Q: What surface does this 94-residue minibinder cover on its target, a phosphotransferase family protein from Micromonosporaceae?

The target sequence is MPTPALLHHGTAPGLGDWLLTARLPGRTLWDLTRAGADVGPLRAEFGRALAALHTVTGERYGYDGDRASGATWRDAYTAMVDDMLADAADWAVPLPVPASRIRELVARHAAVLDVVDRPALLHFDGWAGNVLAVDGPDGTPRLIGLVDGERYLWGDPLMDLVSPLLFRRAEDEPDDPLVRAYREAAPFPLDAGARRRLGLYRLYLYLLMTVEMPSRNITADNDPGRVELLADLLDAELADLAG

The starting binder is MIVRLYKPGPFELIELEFEIKAEGPFTRDEMKQLLKMAVKAVKEFLGEDFDEDDEELDKELDKIAKLILENPNSILKFNLPNGRVLQITPPDNL

The predicted pose of the binder on its target:
Amino acid sequence: MPTPALLHHGTAPGLGDWLLTARLPGRTLWDLTRAGADVGPLRAEFGRALAALHTVTGERYGYDGDRASGATWRDAYTAMVDDMLADAADWAVPLPVPASRIRELVARHAAVLDVVDRPALLHFDGWAGNVLAVDGPDGTPRLIGLVDGERYLWGDPLMDLVSPLLFRRAEDEPDDPLVRAYREAAPFPLDAGARRRLGLYRLYLYLLMTVEMPSRNITADNDPGRVELLADLLDAELADLAG
Amino acid sequence: MIVRLYKPGPFELIELEFEIKAEGPFTRDEMKQLLKMAVKAVKEFLGEDFDEDDEELDKELDKIAKLILENPNSILKFNLPNGRVLQITPPDNL
């Protein structure tokens, strides 16, 4: 999968280290979708690219560096959730239930994560705005790359299905071109355990999106639809975990 | 020129984003001034001092300006001392 090339680097007084990297050309999947382009083939190509990415194996789970990680996927995922809850407290972000309840529900189901025994390379930030394409020879958009890969982590391949299906559930979308292409290239059983893991990963995604609202100046006063949508999505995933 | 200030992590926590509208082609000195404008605006947002006359900073921004002009379709990122990232996407028409 193509990534931006590092062109130059240095340091600047008061500004720290700097990097100059190549910008990938093209238009985003988001822009193409809103323009009414036929994005089915591009989504299929994206699904196959994710399958290929997931063949890359790491040595540990979670993020690189000083960020949440662990020797097992369960430990890494739990640390990732704990970091999001700490960020929510730091930013005074309201949650639909107490943080302790979220920790309890995650802990109740965390054993389903134990089936993950290979740390696969995940992009995780693969929503349509980060997927770039250019016109192919027949005018059909062709995948050229993914951007903003600063969130790469090592974990369960299924986690990479939540952002491409933003606000939807991959297990409910068997005919989606991305889901079909991914499963053809990297078959996995869609059993009760997989469905539970996808739910946990949507929970993490919706927590992350909720925690980011203050930095984007998203409030109940200026974007009540966004606040309500995320609260409803979190509530739904938490209710499923509680049930 | 798109300027973005954010905290790195899962899904960026964007604190500031704005555009400096400018049309090229640009001289090296004009590009340096655009970079200074972006940095100044970000430092003002952060409530931090910015010495735009600092000779070592001026020299490094001059170098970066040259490199941007030599590498169209590039992205510049500063890993700021406070842990934030300042990202600058140069104008398309250099």
């Amino acid at each position: 999968m193509p990534t931006p090339a590092l062109l130059h680097h240095g340091t600047a007084p008061g500004l720290g280290d700097w990097l100059l990297t190549a910008r990938l050309p093209g238009r985003t999947l988001w822009d193409l979708t809103r323009a009414g382009a036929d994005v089915g083939p591009l989504r299929a190509e994206f699904g196959r690219a994710l399958a290929a990415l997931h063949t890359v194996t790491g040595e540990r789970y979670g993020y690189d560096g000083d960020r949440a990680s662990g020797a097992t996927w369960r430990d890494a995922y739990t640390a990732m959730v704990d970091d999001m809850l700490a960020d929510a407290a730091d930013w005074a972000v309201p949650l639909p239930v107490p943080a302790s309840r979220i920790r309890e529900l995650v802990a109740r189901h965390a054993a389903v994560l134990d089936v993950v025994d290979r740390p696969a390379l995940l992009h995780f930030d693969g929503w349509a705005g980060n997927v770039l394409a250019v016109d192919g020879p027949d005018g059909t958009p062709r995948l050229i790359g993914l951007v903003d890969g600063e969130r790469y982590l090592w974990g369960d391949p299924l986690m990479d299905l939540v952002s491409p299906l933003l606000f939807r559930r991959a297990e409910d979308e068997p005919d989606d071109p991305l889901v079909r292409a991914y499963r053809e290239a990297a078959p996995f059983p869609l059993d009760a355990g997989a469905r539970r893991r996808l739910g946990l990963y949507r929970l993490y995604l919706y927590l992350l999106m909720t925690v980011e609202m203050p930095s984007r100046n998203i409030t109940a006063d200026n974007d009540p639809g966004r606040v309500e949508l995320l609260a409803d999505l979190l509530d739904a995933e938490l209710a499923d975990l509680a049930g | 020129m798109i300027v973005r200030l954010y905290k790195p992590g899962p899904f960026e926590l964007i604190e500031l984003e704005f555009e400096i509208k400018a049309e090229g082609p640009f001289t090296r000195d004009e590009m340096k001034q655009l970079l200074k404008m972006a940095v100044k605006a970000v430092k003002e947002f952060l409530g931090e001092d910015f010495d735009e006359d600092d000779e070592e900073l001026d020299k490094e921004l001059d170098k970066i300006a040259k490199l941007i002009l030599e590498n169209p379709n590039s992205i510049l990122k500063f890993n700021l001392p406070n842990g934030r990232v300042l990202q600058i996407t140069p104008p398309d028409n250099l």

A: Mainly an exposed sheet edge. The binder's third strand pairs with the target's backbone from Asp17 to Thr21, its helices cover the target's Leu15 and Trp18, and an early loop reaches toward the target's helices. All structures and binding outcomes here are computed, not measured. Each mutant is compared with the parent, the best design so far.

Q: The binder's Leu67 touches the target's His8 and Trp18, and its Phe78 touches Leu15 and Trp18. With phenylalanine in place of Leu67 and asparagine in place of Phe78, how does the mutant compare?

A: It is predicted to bind worse. Both keep their partners, but the pose shifts and the binder's Val39 leaves the target's Leu15. Polar asparagine probably suits this greasy patch poorly.

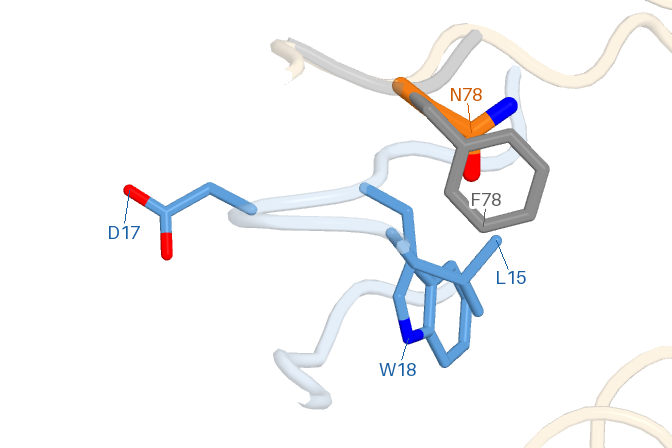
Asparagine in place of Phe78 near the target's Leu15, Asp17 and Trp18, with the old binder overlaid on the new pose, the old side chain gray, the new orange and target residues blue. Dashes in these pictures mark polar contacts in a single prediction; the discussion ignores those that don't recur across predictions.

Q: Ser74 rests on the target's Leu20, while Thr89 grazes its Arg23. Does threonine in place of Ser74, with glutamate in place of Thr89, improve binding?

A: No, the prediction is about the same, so the parent stays. Threonine adds contact with the target's Thr21 and a backbone hydrogen bond to Arg23, to no evident benefit. Glutamate remains peripheral.

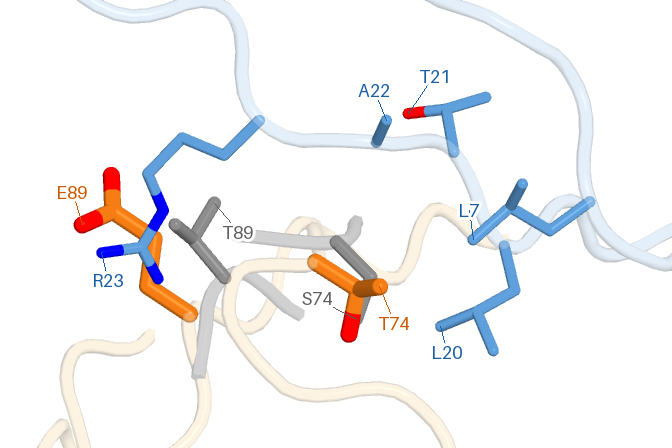
Threonine in place of Ser74 and glutamate in place of Thr89, with the target's Leu20, Thr21 and Arg23.

Q: Phe11 lies against the target's Phe124, Asp125, Arg151, Leu205 and Leu208. What affinity change is expected from proline in place of Phe11, with phenylalanine in place of Leu67, beside the target's His8 and Trp18?

A: A large predicted increase, and both edits carry forward. Proline settles on a different patch, the target's Met84, Asp87, Val211 and Glu212. The binder's Gly9 gains a backbone hydrogen bond to the target's Arg67, and its Glu12 a salt bridge to Arg216. Proline may stiffen the loop in a useful shape, though Phe67, which keeps leucine's partners, may contribute.

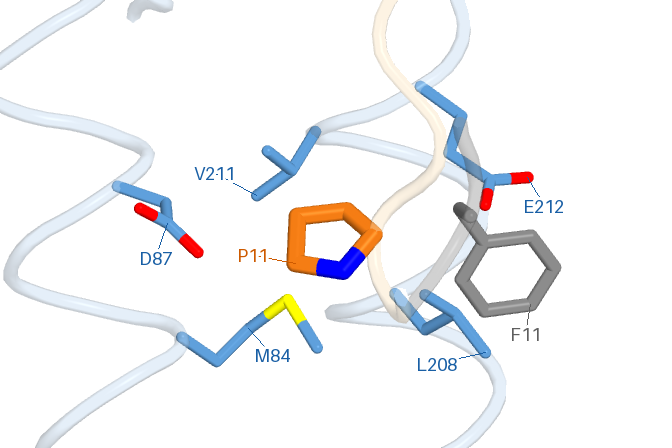
Proline in place of Phe11 among the target's Met84, Asp87, Val211 and Glu212, with the old binder overlaid on the new pose.

Q: Asn73 pairs backbones with the target's Arg23, and Leu76 sits on its Trp18 and Leu20. How does aspartate in place of Asn73, with phenylalanine in place of Leu76, compare?

A: Predicted binding is far worse. The pairing survives and phenylalanine also reaches the target's Leu19, but the binder's Leu57 and Pro81 leave the target's Pro13 and Gly14. The larger ring may wedge the surfaces apart, though the new charge could matter too.

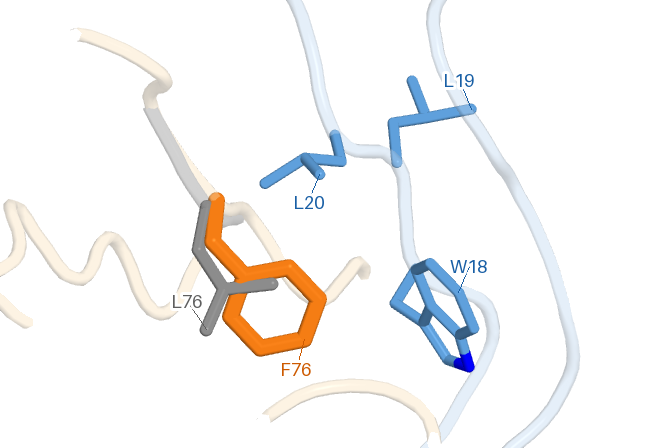
Phenylalanine in place of Leu76, with the target's Trp18, Leu19 and Leu20.

Q: Glu44 has no lasting target contact, and Asn73 has that pairing with the target's Arg23. Is binding better with lysine in place of Glu44 and alanine in place of Asn73?

A: Yes, it is predicted to be better, and this becomes the parent. Lysine makes no lasting contact either. Alanine keeps the pairing, while the binder's Pro72 gains a backbone hydrogen bond to Arg23. The loop may sit more snugly, but neither edit is tested alone.

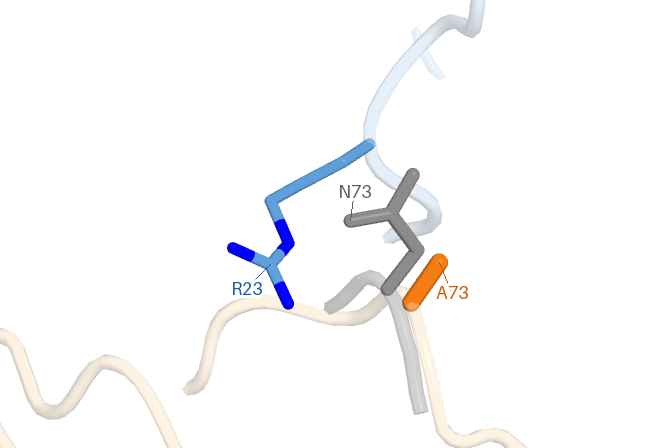
Alanine in place of Asn73, beside the target's Arg23.

Q: Glu60 lies along the target's Thr11, Ala12 and Trp18, hydrogen bonding to the tryptophan, and Ile68 brushes its Leu20. What is expected from aspartate in place of both Glu60 and Ile68?

A: A large drop in predicted affinity. Asp60 retains only the target's Ala12, apparently too short to reach Trp18. Asp68 still brushes Leu20, and a charge there may add to the cost.

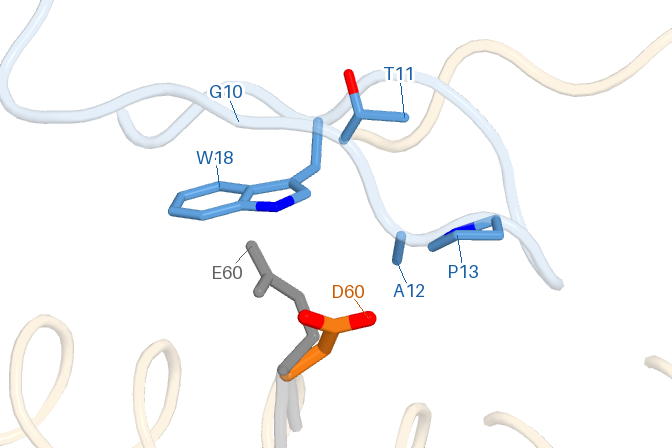
Aspartate in place of Glu60, with the target's Thr11, Ala12 and Trp18.

Q: Ile64 covers the target's Trp18, and Ser74 its Leu20. How does the binder fare with aspartate in place of Ile64 and glutamate in place of Ser74?

A: Far worse in the prediction. No reliable pose emerges, so new contacts cannot be read. Pressing acids against hydrophobic side chains, away from water, is a plausible cause.

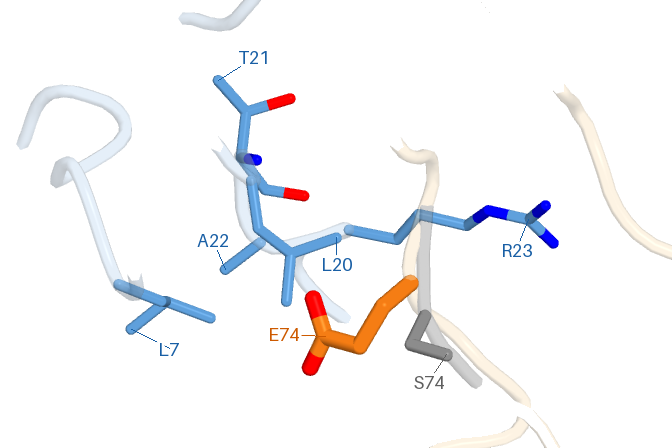
Glutamate in place of Ser74, with the target's Leu20, Thr21 and Arg23.

Q: Phe78 touches the target's Leu15 and Trp18, and Leu80 also touches Leu15. Does leucine in place of Phe78, with methionine in place of Leu80, bind better?

A: No, computed binding is about the same, and the parent stays. Leucine keeps both partners, while methionine only skims the target's Leu15 and Gly16. Alongside the asparagine mutant, this suggests position 78 needs hydrophobicity more than an aromatic ring.

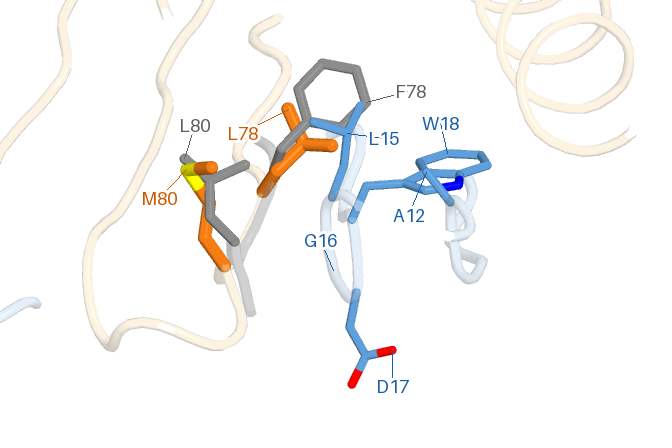
Leucine in place of Phe78 and methionine in place of Leu80, with the target's Leu15, Gly16 and Trp18.

Q: In the parent, Pro11 nestles among the target's Met84, Asp87, Trp91, Val211 and Glu212, and Leu13 also touches Trp91. What affinity change is expected from leucine in place of Pro11 and lysine in place of Leu13?

A: A large predicted decrease. Leu11 moves to the target's Phe167 and Arg226, Lys13 finds no stable partner, and the binder's Gly9 loses its bond to the target's Arg67. The loop seems to lose its seat, through either edit or both.

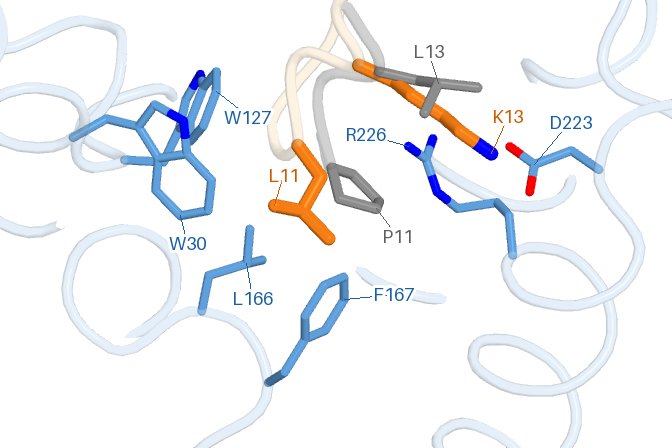
Leucine in place of Pro11 and lysine in place of Leu13, with the target's Phe167 and Arg226 and the old binder overlaid on the new pose.

Q: Glu12 forms a salt bridge with the target's Arg216 but sits near its acidic Glu150 and Glu212. Val39 touches the target's Leu15. How does lysine in place of Glu12, with methionine in place of Val39, compare?

A: It is predicted to bind worse. Lysine trades the Arg216 bridge for one with Glu150, methionine stays on Leu15, and the binder's Pro11 leaves the target's Trp91. The original bridge may position the loop well enough to outweigh the repulsion.

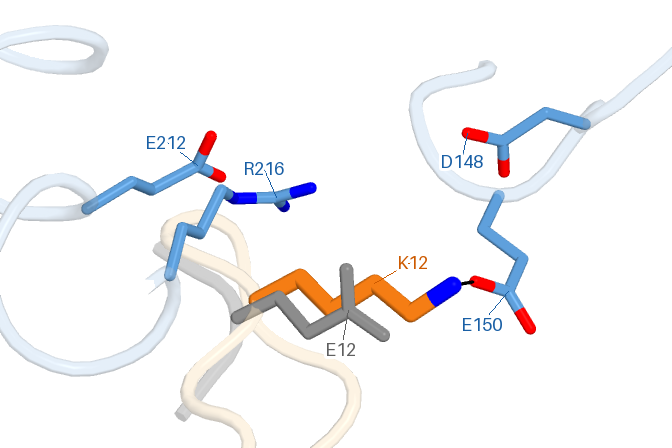
Lysine in place of Glu12, with the target's Glu150, Glu212 and Arg216.

Q: Lys77 and Asn79 pair backbones with the target's Leu19 and Asp17, and Lys77 bridges to its Glu150. Does tyrosine in place of Lys77, with lysine in place of Asn79, help?

A: No, modelled binding is far worse. Both pairings persist and tyrosine touches the target's Thr21, but the salt bridge is gone, a likely part of the cost. Lys79 forms no bridge with Asp17 to compensate.

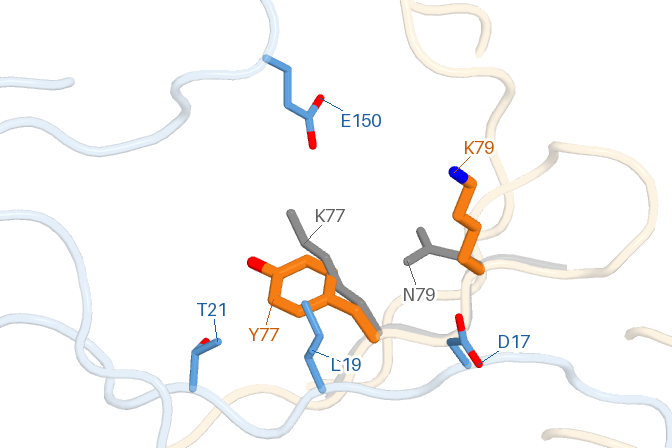
Tyrosine in place of Lys77 and lysine in place of Asn79, with the target's Asp17, Leu19, Thr21 and Glu150.

Q: Gly9 makes a backbone hydrogen bond to the target's Arg67, and Leu57 rests on its Pro13. What is expected from alanine in place of Gly9 and phenylalanine in place of Leu57?

A: Predicted affinity falls steeply. Alanine touches Arg67 without the bond, and phenylalanine shifts to the target's Leu15. The loop may need glycine's backbone freedom, or the ring may be too bulky.

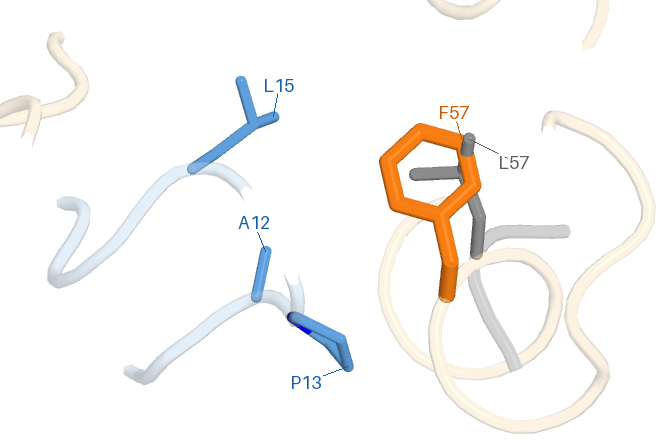
Phenylalanine in place of Leu57, with the target's Ala12, Pro13 and Leu15.

Q: Glu60 reaches the target's Thr11, Ala12 and Trp18, and Ser74 meets its Leu20. How does alanine in place of Glu60, with lysine in place of Ser74, compare?

A: The prediction is worse. Alanine keeps only Ala12, while lysine stays on Leu20. The binder's Lys7 gains a salt bridge to the target's Asp87, which apparently cannot offset losses such as the Trp18 hydrogen bond.

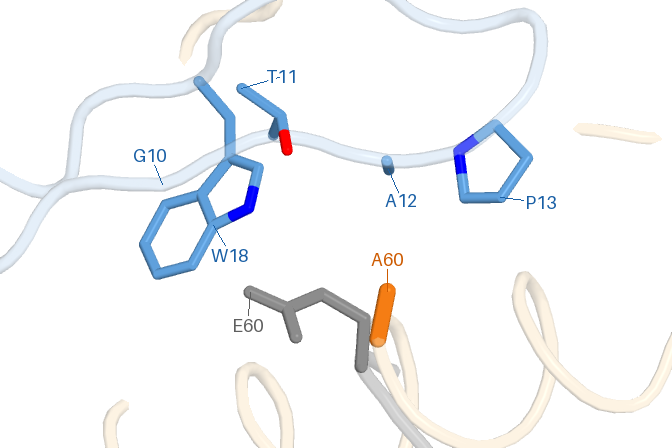
Alanine in place of Glu60, with the target's Thr11, Ala12 and Trp18.

Q: Phe67 touches the target's His8 and Trp18, and Asn79 pairs with its Asp17. Is binding better with leucine in place of Phe67 and phenylalanine in place of Asn79?

A: No, it is predicted to be worse. Leucine keeps both partners and Phe79 adds the target's Leu19, though the binder's Pro72 loses its bond to the target's Arg23. The contacts do not clearly explain this result.

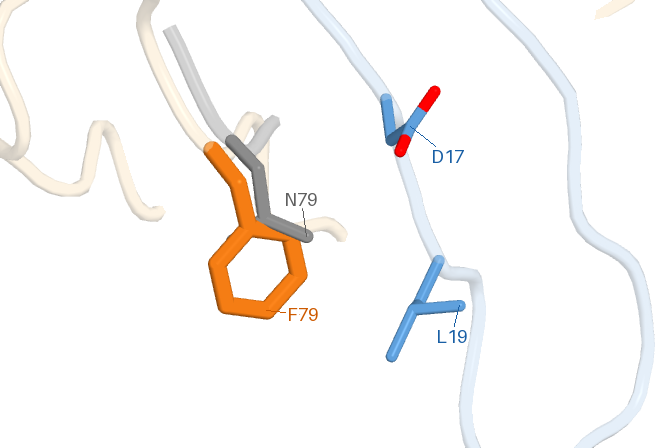
Phenylalanine in place of Asn79, with the target's Asp17 and Leu19.

Q: Glu60 and Phe67 both touch the target's Trp18. What affinity change is expected from asparagine in place of Glu60 and lysine in place of Phe67?

A: A predicted decrease. Asparagine holds only the target's Ala12, and lysine only its His8. Both abandon Trp18, which probably accounts for the loss.

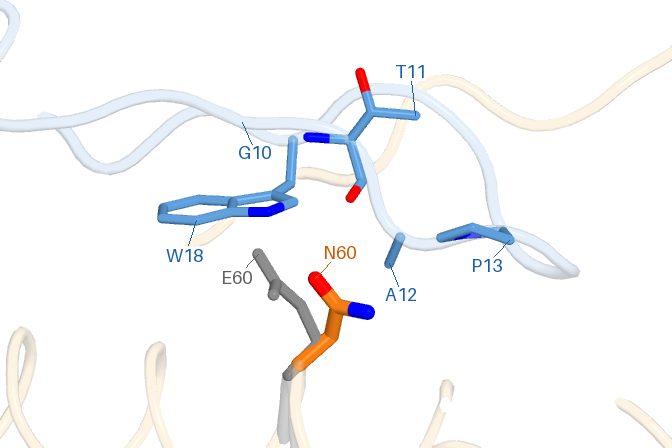
Asparagine in place of Glu60, with the target's Thr11, Ala12 and Trp18.

Q: Pro11 occupies the patch around the target's Trp91, and Glu60 hydrogen bonds to its Trp18. How does tyrosine in place of Pro11, with methionine in place of Glu60, compare?

A: It is predicted to bind far worse. Tyrosine moves to the target's Arg226, and the binder's Gly9 again loses the target's Arg67. Methionine touches the target's Ala12 and Trp18 but makes no hydrogen bond. Like leucine, tyrosine seems to unseat the loop.

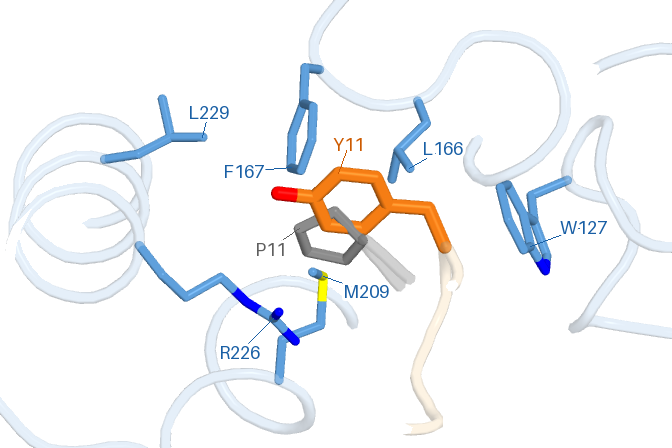
Tyrosine in place of Pro11, with the target's Phe167 and Arg226 and the old binder overlaid on the new pose.

Q: Which design is best overall?

A: The parent carrying Pro11, Lys44, Phe67 and Ala73. It is predicted to bind far better than the start, with a confidently modelled interface.

Its sequence is MIVRLYKPGPPELIELEFEIKAEGPFTRDEMKQLLKMAVKAVKKFLGEDFDEDDEELDKELDKIAKFILENPASILKFNLPNGRVLQITPPDNL

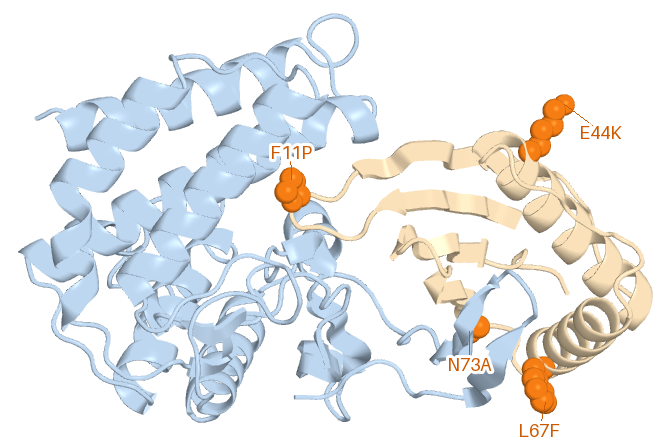
The final complex, with the target pale blue, the binder pale orange and side chains that differ from the start as orange spheres.

Q: What does this target want from a binder?

A: Since edits come in pairs, individual preferences are inferences. The predictions favor a strand paired with the target's sheet edge through binder positions 75, 77 and 79, with Lys77 bridging to the target's Glu150. Around the target's Leu15, Trp18 and Leu20, they favor hydrophobic binder residues: Ile64, Phe67, Leu76, and phenylalanine or leucine at 78. The binder's Glu60 seems to have both the reach and the hydrogen-bond acceptor that Trp18 suits.

In the binder's early loop, they favor Gly9, a compact Pro11 against the target's helices, Glu12 facing the target's Arg216 and Leu13 on its Trp91. Small, uncharged side chains suit binder positions 73 and 74. The predictions argue against larger residues at 11, aromatic rings at 57 or 76, shorter side chains at 60, and charged or polar replacements for the hydrophobic residues covering the target's Trp18.